Mutating a nanobody against a Holdemanella glycosyltransferase

The target was a glycosyltransferase from Holdemanella, possibly a single domain of it: MGAYDNCIILIPALQPDERLIQMIHGLHERGFHKIAVTDDGSSDDRQKYFQEVEIMGVKVIHHSKKMGKGVALRSALRLADEKIGESDFYITADCDGQYSPEDIEKVAKELLENPDCFVLGVRTYERKKVRK

The starting binder was this nanobody, numbered sequentially along its chain: QVKLQESGGGLVQPGESLTLSCAVSVRISDLFAVGWYRQAPGKQREMVASIKDDGTLYYLDSVKGRFTVSRDNTKNTVKLQMNSLKPEDTAIYYCNAYRYVGGRYYEYWGQGTQVTVSS

Here is the predicted structure of the unmutated complex.
Amino acid sequence: MGAYDNCIILIPALQPDERLIQMIHGLHERGFHKIAVTDDGSSDDRQKYFQEVEIMGVKVIHHSKKMGKGVALRSALRLADEKIGESDFYITADCDGQYSPEDIEKVAKELLENPDCFVLGVRTYERKKVRK
Amino acid sequence: QVKLQESGGGLVQPGESLTLSCAVSVRISDLFAVGWYRQAPGKQREMVASIKDDGTLYYLDSVKGRFTVSRDNTKNTVKLQMNSLKPEDTAIYYCNAYRYVGGRYYEYWGQGTQVTVSS
């Protein structure tokens, strides 16, 4: 039983690069295995990154065009419900280098200390989101 | 515990071919994905080719059209056919497998086999 088995990480992605791969490796190393990614209409030359993370066990849903971060997060949440199952905590993160796997772990630890709420949050060089 | 054992590496000249083989200690049908990574000196390990349980394939852009990954579920082997080899393909090649059960991620690695393409 891993400490973060009750956490699902939701990642909206538009035009990702190798930093998405690095994020997934870092999350796996820290014990986060429930991850859903939305491809929010990325170009064909970016599809290799989504293919690679799918091989690593990440669930991916593709938009045919850019729909925006809010829609992308809702798509990732629906995908997680369908392919992973429900969880106590949901943590959102971007894959553009502003959020580290360490930052995500810090948020997860705070959520575990305050178990009475459903929280969508990201903590890095941007202001924390508490809910969606 | 999943054990992976590579074979087939060696020294070749540019343009030649090699076949890498990986013996897997469990049924490949029980694995989420099997495939190959490589690591050249001073570089990060990179996914070269992989095949998911549903048959979905991945190939690194620089090897696409030259390398073919395959699996034999009866013999529990994973193979990498490497054609038109180039000096930049020189690396240690690792057999790799993923198992995804109950929302948990499990990753397995072989010991590696050296492939050297002389310049």

All structures and outcomes here were predicted by a structural model, and though plausible, none was measured.

We begin with F32N, in the nanobody's CDR1, where the phenylalanine lay against the target's G57. This mutation was predicted to diminish binding sharply, and the nanobody could no longer be placed reliably on the target. Glycine leaves its backbone exposed, and a broad ring probably covered that spot better than a small polar amide could.

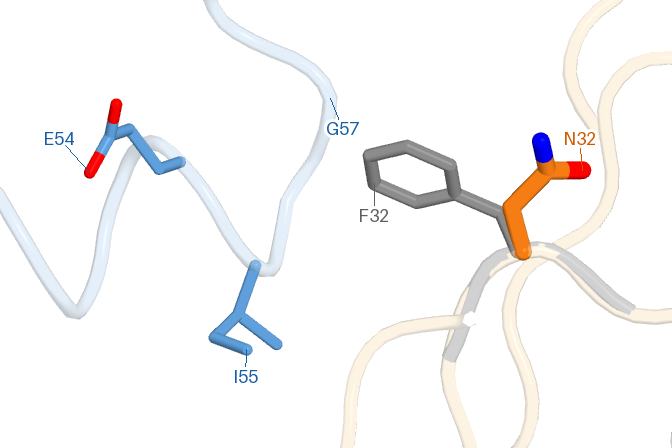
F32N overlaid on the earlier pose beside target E54, I55 and G57, with the old side chain gray, the new one orange and target residues blue. The close-ups each come from a single predicted structure, whose polar contacts are dashed; the description keeps to bonds found in a majority of the models.

F32D replaced the same ring over target G57 with an aspartate. Predicted binding was greatly diminished relative to the starting design, and no dependable pose emerged. Aspartate likely gave up the same packing, while adding a charge that is costly to shield from water.

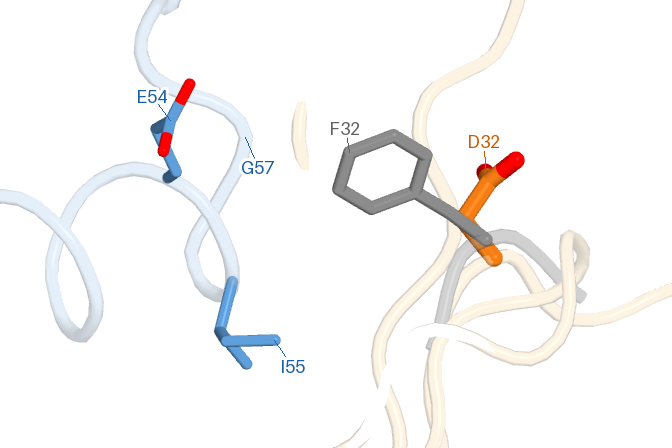
F32D beside target E54, I55 and G57.

Next came Y106D/E107P, at two CDR3 positions that had no consistent contact with the target. The pair was predicted to boost binding greatly, and this design became the incumbent, the one on which further mutations were made. Neither new residue made a steady contact, although the nanobody's framework Y37 gained a hydrogen bond to target E52. Proline restricts the backbone and may have favored a useful loop shape, but the contacts explained little, and neither mutation could be credited alone.

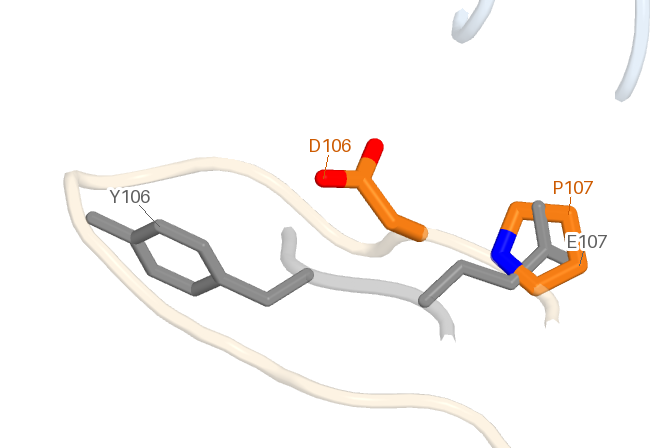
Y106D/E107P, with no target residue near enough to be drawn.

K52H/Y105M changed two loops of that incumbent. In CDR2, K52 rested against target I55. In CDR3, Y105 touched target H28, H33, M56 and G57, with backbone hydrogen bonds to the histidines. Together the mutations were predicted to diminish binding severely. With no trustworthy pose to inspect, the loss could not be assigned to either site.

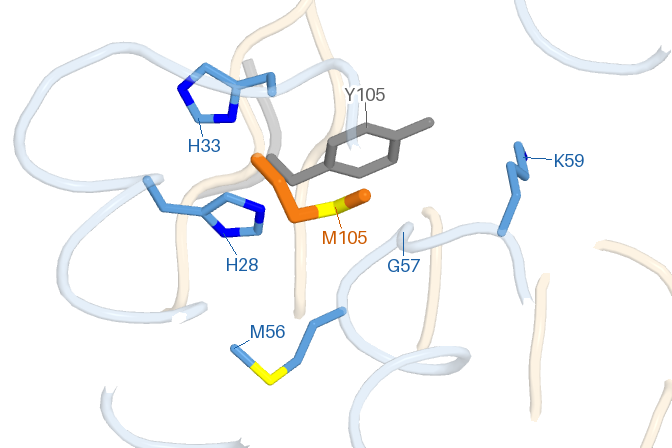
Y105M overlaid on the earlier pose, among target H28, H33, M56, G57 and K59.

Y98D took us to another CDR3 tyrosine, one that packed against target I55 and M56. Here modelled binding was heavily diminished, and the complex had no well-defined arrangement. Isoleucine and methionine offer a greasy surface, which presumably suited an aromatic ring far better than a carboxylate.

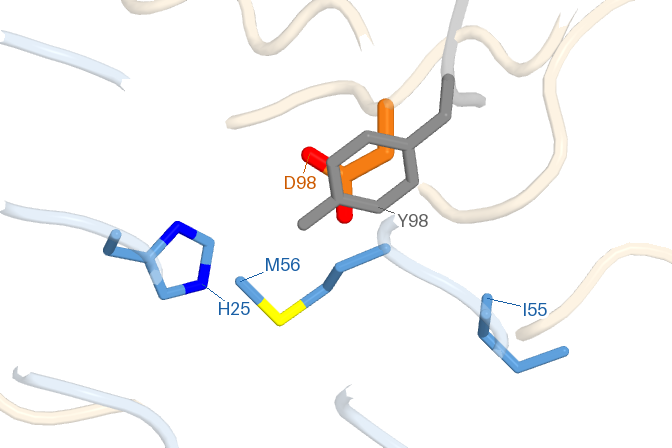
Y98D near target H25, I55 and M56.

Y98S tried a small, neutral side chain in place of that same ring on target I55 and M56. It was predicted to diminish binding, though less drastically than aspartate. The serine made no lasting contact, and the nanobody shifted: its Y58 met target E52, its Y100 met G57, and its D61 formed a salt bridge with K48, while the Y37 hydrogen bond disappeared. Those additions apparently did not repay the loss of the ring.

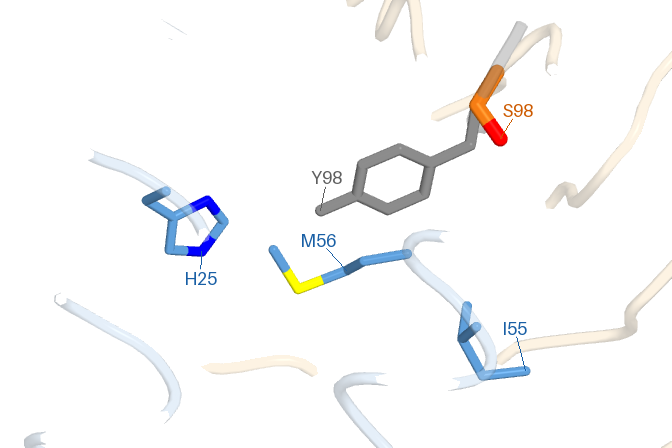
Y98S near target H25, I55 and M56.

Further along CDR3, R104Q replaced an arginine that both leaned on target H33 and hydrogen bonded to it. The prediction was for strongly diminished binding. Glutamine kept the packing but lost the bond, and the neighboring Y105 came away from target H28 and M56. The nanobody's Y37 also lost its hydrogen bond, although its Q44, Y58 and D61 gained contacts with target Q22, E52 and K48, respectively. Arginine's reach and charged tip may have helped seat this stretch of the loop.

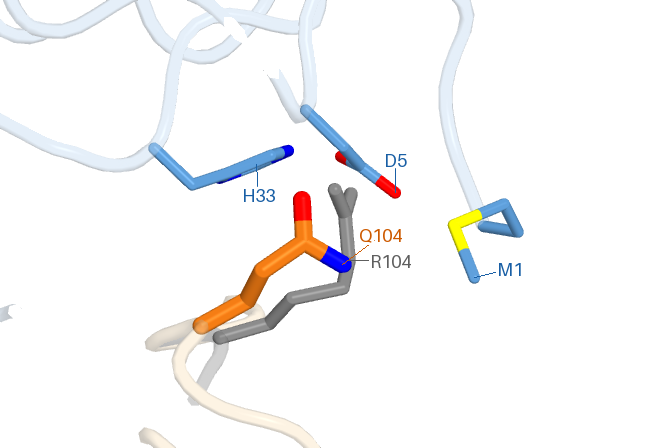
R104Q near target M1, D5 and H33, with the earlier nanobody overlaid on the new pose.

S50R/Y105W enlarged two nanobody residues, the CDR2 serine that touched target I55 and the tyrosine that spanned target H28, H33, M56 and G57. This design was predicted to diminish binding by a wide margin, and it yielded no credible pose. Crowding at either site was a possible cause, as was a new charge beside the isoleucine.

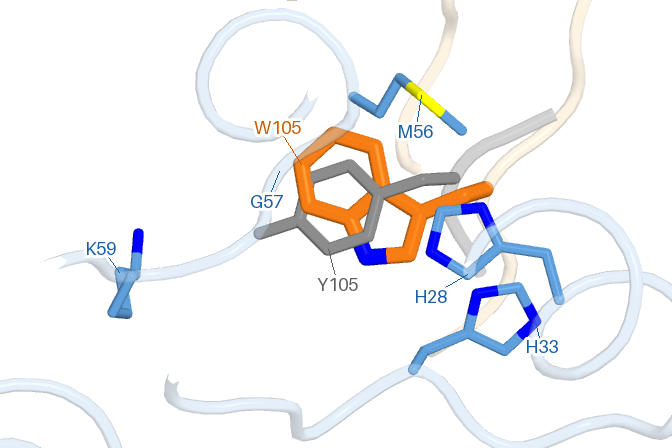
Y105W overlaid on the earlier pose, among target H28, H33, M56, G57 and K59.

Y105V put a short, branched side chain where the tyrosine met the target's H28, H33, M56 and G57. It was predicted to boost binding, and it joined Y106D/E107P in a new incumbent. Valine still touched target H28, H33 and G57, and its backbone now hydrogen bonded directly to the backbone of H33. The pose moved, bringing nanobody Y37 onto target H25, Y100 onto K59, and D61 into a salt bridge with K48. In exchange, Y37 released target E52 and Y58 left Q51. Valine favors an extended backbone, which may have helped the two main chains pair.

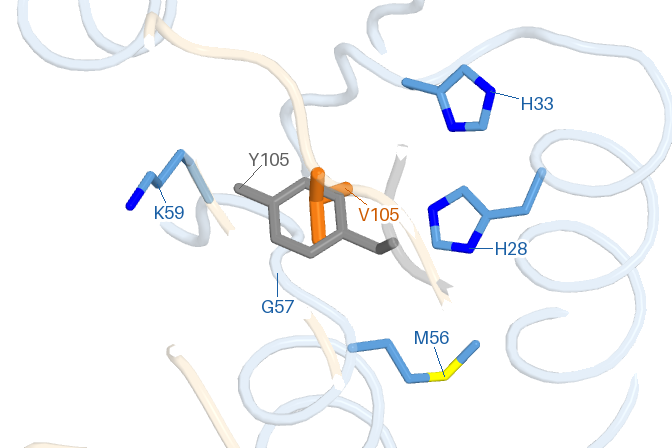
Y105V among target H28, H33, M56, G57 and K59.

On this background, Y98R replaced the tyrosine that now rested on target M56. Binding was expected to be much diminished, and the nanobody found no settled position. As with aspartate, a charged group was probably a poor partner for this nonpolar patch, whatever its sign.

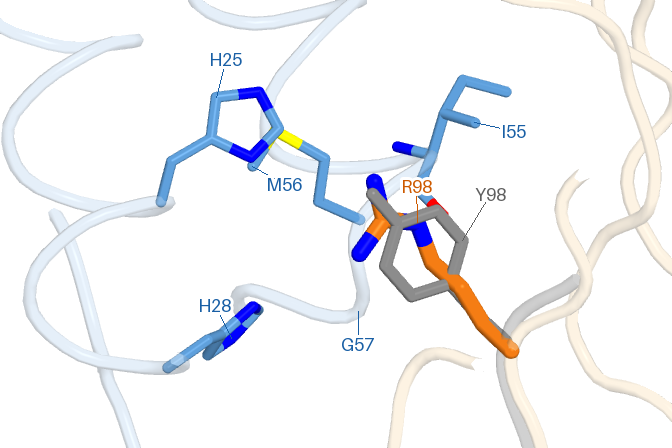
Y98R overlaid on the earlier pose, near target H25, H28, I55, M56 and G57.

K52R exchanged the CDR2 lysine on target I55 for another long, positive residue. Predicted binding was essentially unchanged, so the incumbent kept its lysine. Arginine lay against I55 too, suggesting that either side chain's hydrocarbon stem could supply the contact.

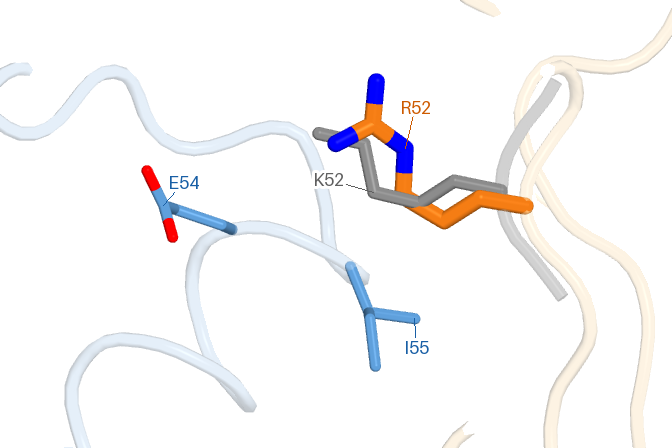
K52R beside target E54 and I55.

F32Q/Y98L replaced two nanobody rings at once, with F32 by now covering target I55 and G57, and Y98 sitting on M56. The combination was predicted to diminish binding steeply, leaving the pose uncertain. That agreed with the earlier changes at both positions, but it did not tell us whether leucine alone would have been tolerated.

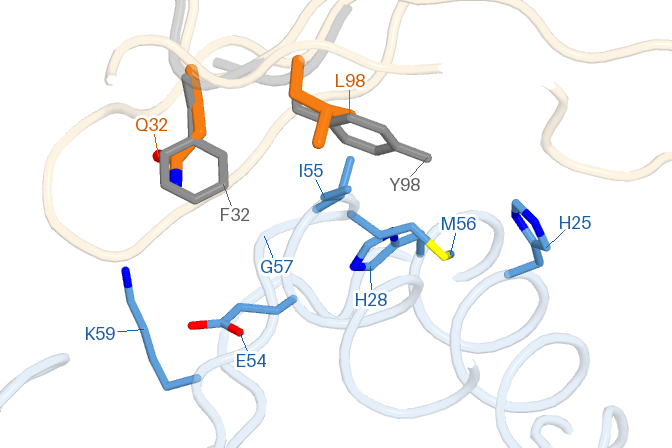
F32Q/Y98L with target H25, H28, E54, I55, M56, G57 and K59.

A33L lengthened a CDR1 alanine that only grazed target I55. In the model, this greatly diminished binding, and no reliable complex formed. There was probably too little room for leucine, either against the target or within the nanobody. A light contact need not mean there is space to fill.

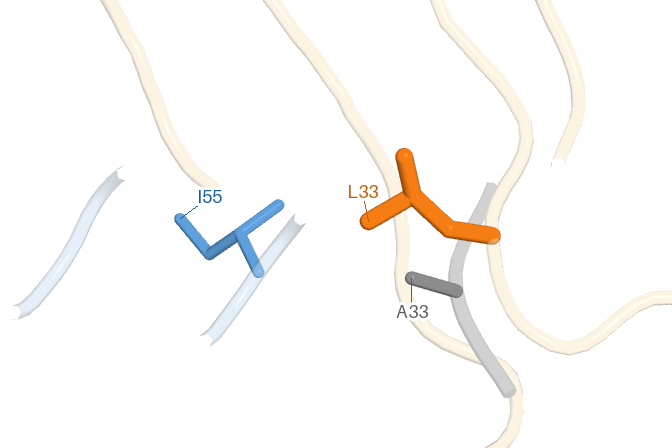
A33L beside target I55.

K52M/Y98W offered methionine in place of the lysine on target I55, and a larger ring in place of the tyrosine on target M56. Predicted binding was again sharply diminished, with no convincing placement of the nanobody. Tryptophan may have been too bulky, or the lysine's charge may have mattered; this design could not separate the two.

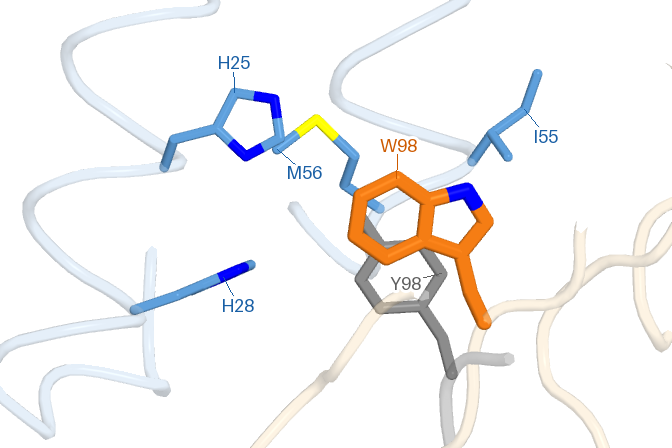
Y98W near target H25, H28, I55 and M56.

G103D/V105Q brought us back to the middle of CDR3. The glycine brushed target H33, K34 and I84, while the valine touched H28, H33 and G57 and paired with the H33 backbone. These mutations were predicted to diminish binding substantially. Aspartate only skimmed target K34, and glutamine retained just G57. Elsewhere, nanobody F32 lost target I55, and Y100 lost both K59 and a hydrogen bond to the K83 backbone. Either mutation could have unseated the loop from H33.

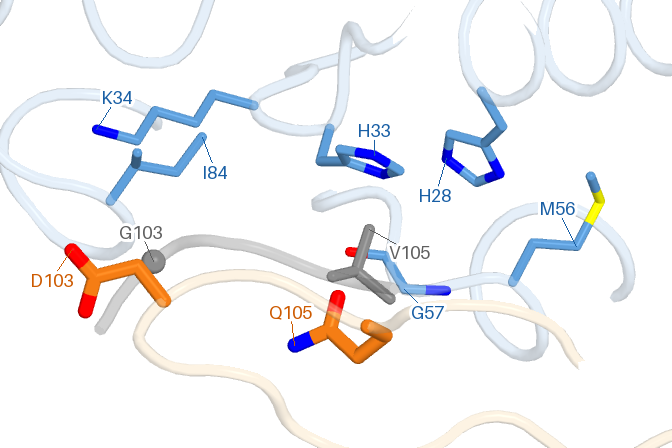
G103D/V105Q with target H28, H33, K34, M56, G57 and I84.

Y100F/R104Y altered two polar tips in CDR3. Y100 lay on target K59 and hydrogen bonded to the K83 backbone, while R104 held target H33 and formed a salt bridge with D5. The pair was predicted to diminish binding greatly. Phenylalanine made no stable contact, the new tyrosine merely packed on H33, and nanobody V105 lost its backbone pairing and its packing on both target histidines. The hydroxyl, the arginine or both probably helped anchor the loop.

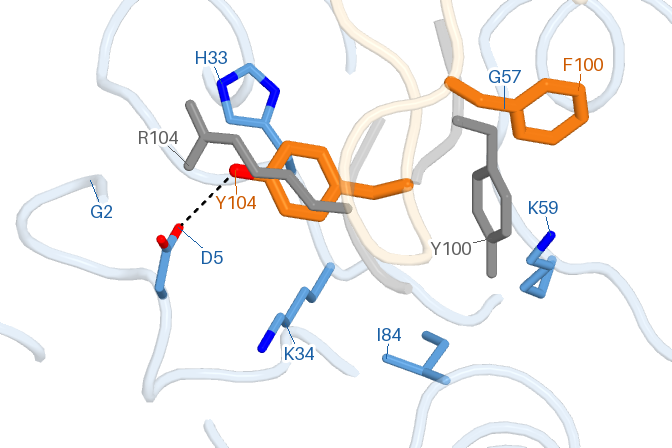
Y100F/R104Y with target G2, D5, H33, K34, G57, K59 and I84.

The best design overall was therefore Y105V/Y106D/E107P, which had a confidently modelled interface and was predicted to boost binding greatly over the start. Its sequence was: QVKLQESGGGLVQPGESLTLSCAVSVRISDLFAVGWYRQAPGKQREMVASIKDDGTLYYLDSVKGRFTVSRDNTKNTVKLQMNSLKPEDTAIYYCNAYRYVGGRVDPYWGQGTQVTVSS

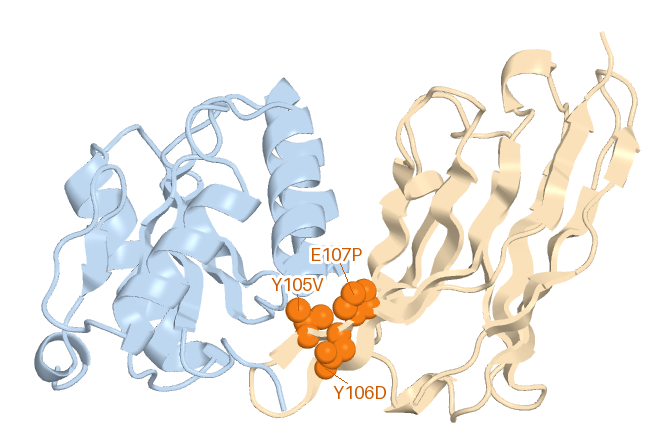
The whole final complex, with the target pale blue, the nanobody pale orange and the side chains of Y105V/Y106D/E107P as orange spheres.

So what did this target want from a binder? First, the predictions favored nonpolar cover over its I55, M56 and G57. On the nanobody, that meant phenylalanine at 32 and tyrosine at 98, accompanied by M47, Y58 and either lysine or arginine at 52, with a small residue at 33.

Second, they favored a CDR3 seated against target H33, with compact valine at 105 pairing backbones, arginine at 104 reaching target H33 and D5, and tyrosine at 100 reaching K59 and K83. The nanobody's D106 and P107 were favored as a pair, with the proline ultimately resting on target H28. Framework Y37 and W109 on target H25, and D61 on K48, completed the modelled interface, though they were never varied.

The predictions argued against small polar residues at nanobody position 32, charge or serine at 98, leucine at 33, and glutamine at 104. Larger residues at 50, 98, 103 and 105 also fared poorly, but the evidence against bulk there came from paired mutations, so that warning was less certain.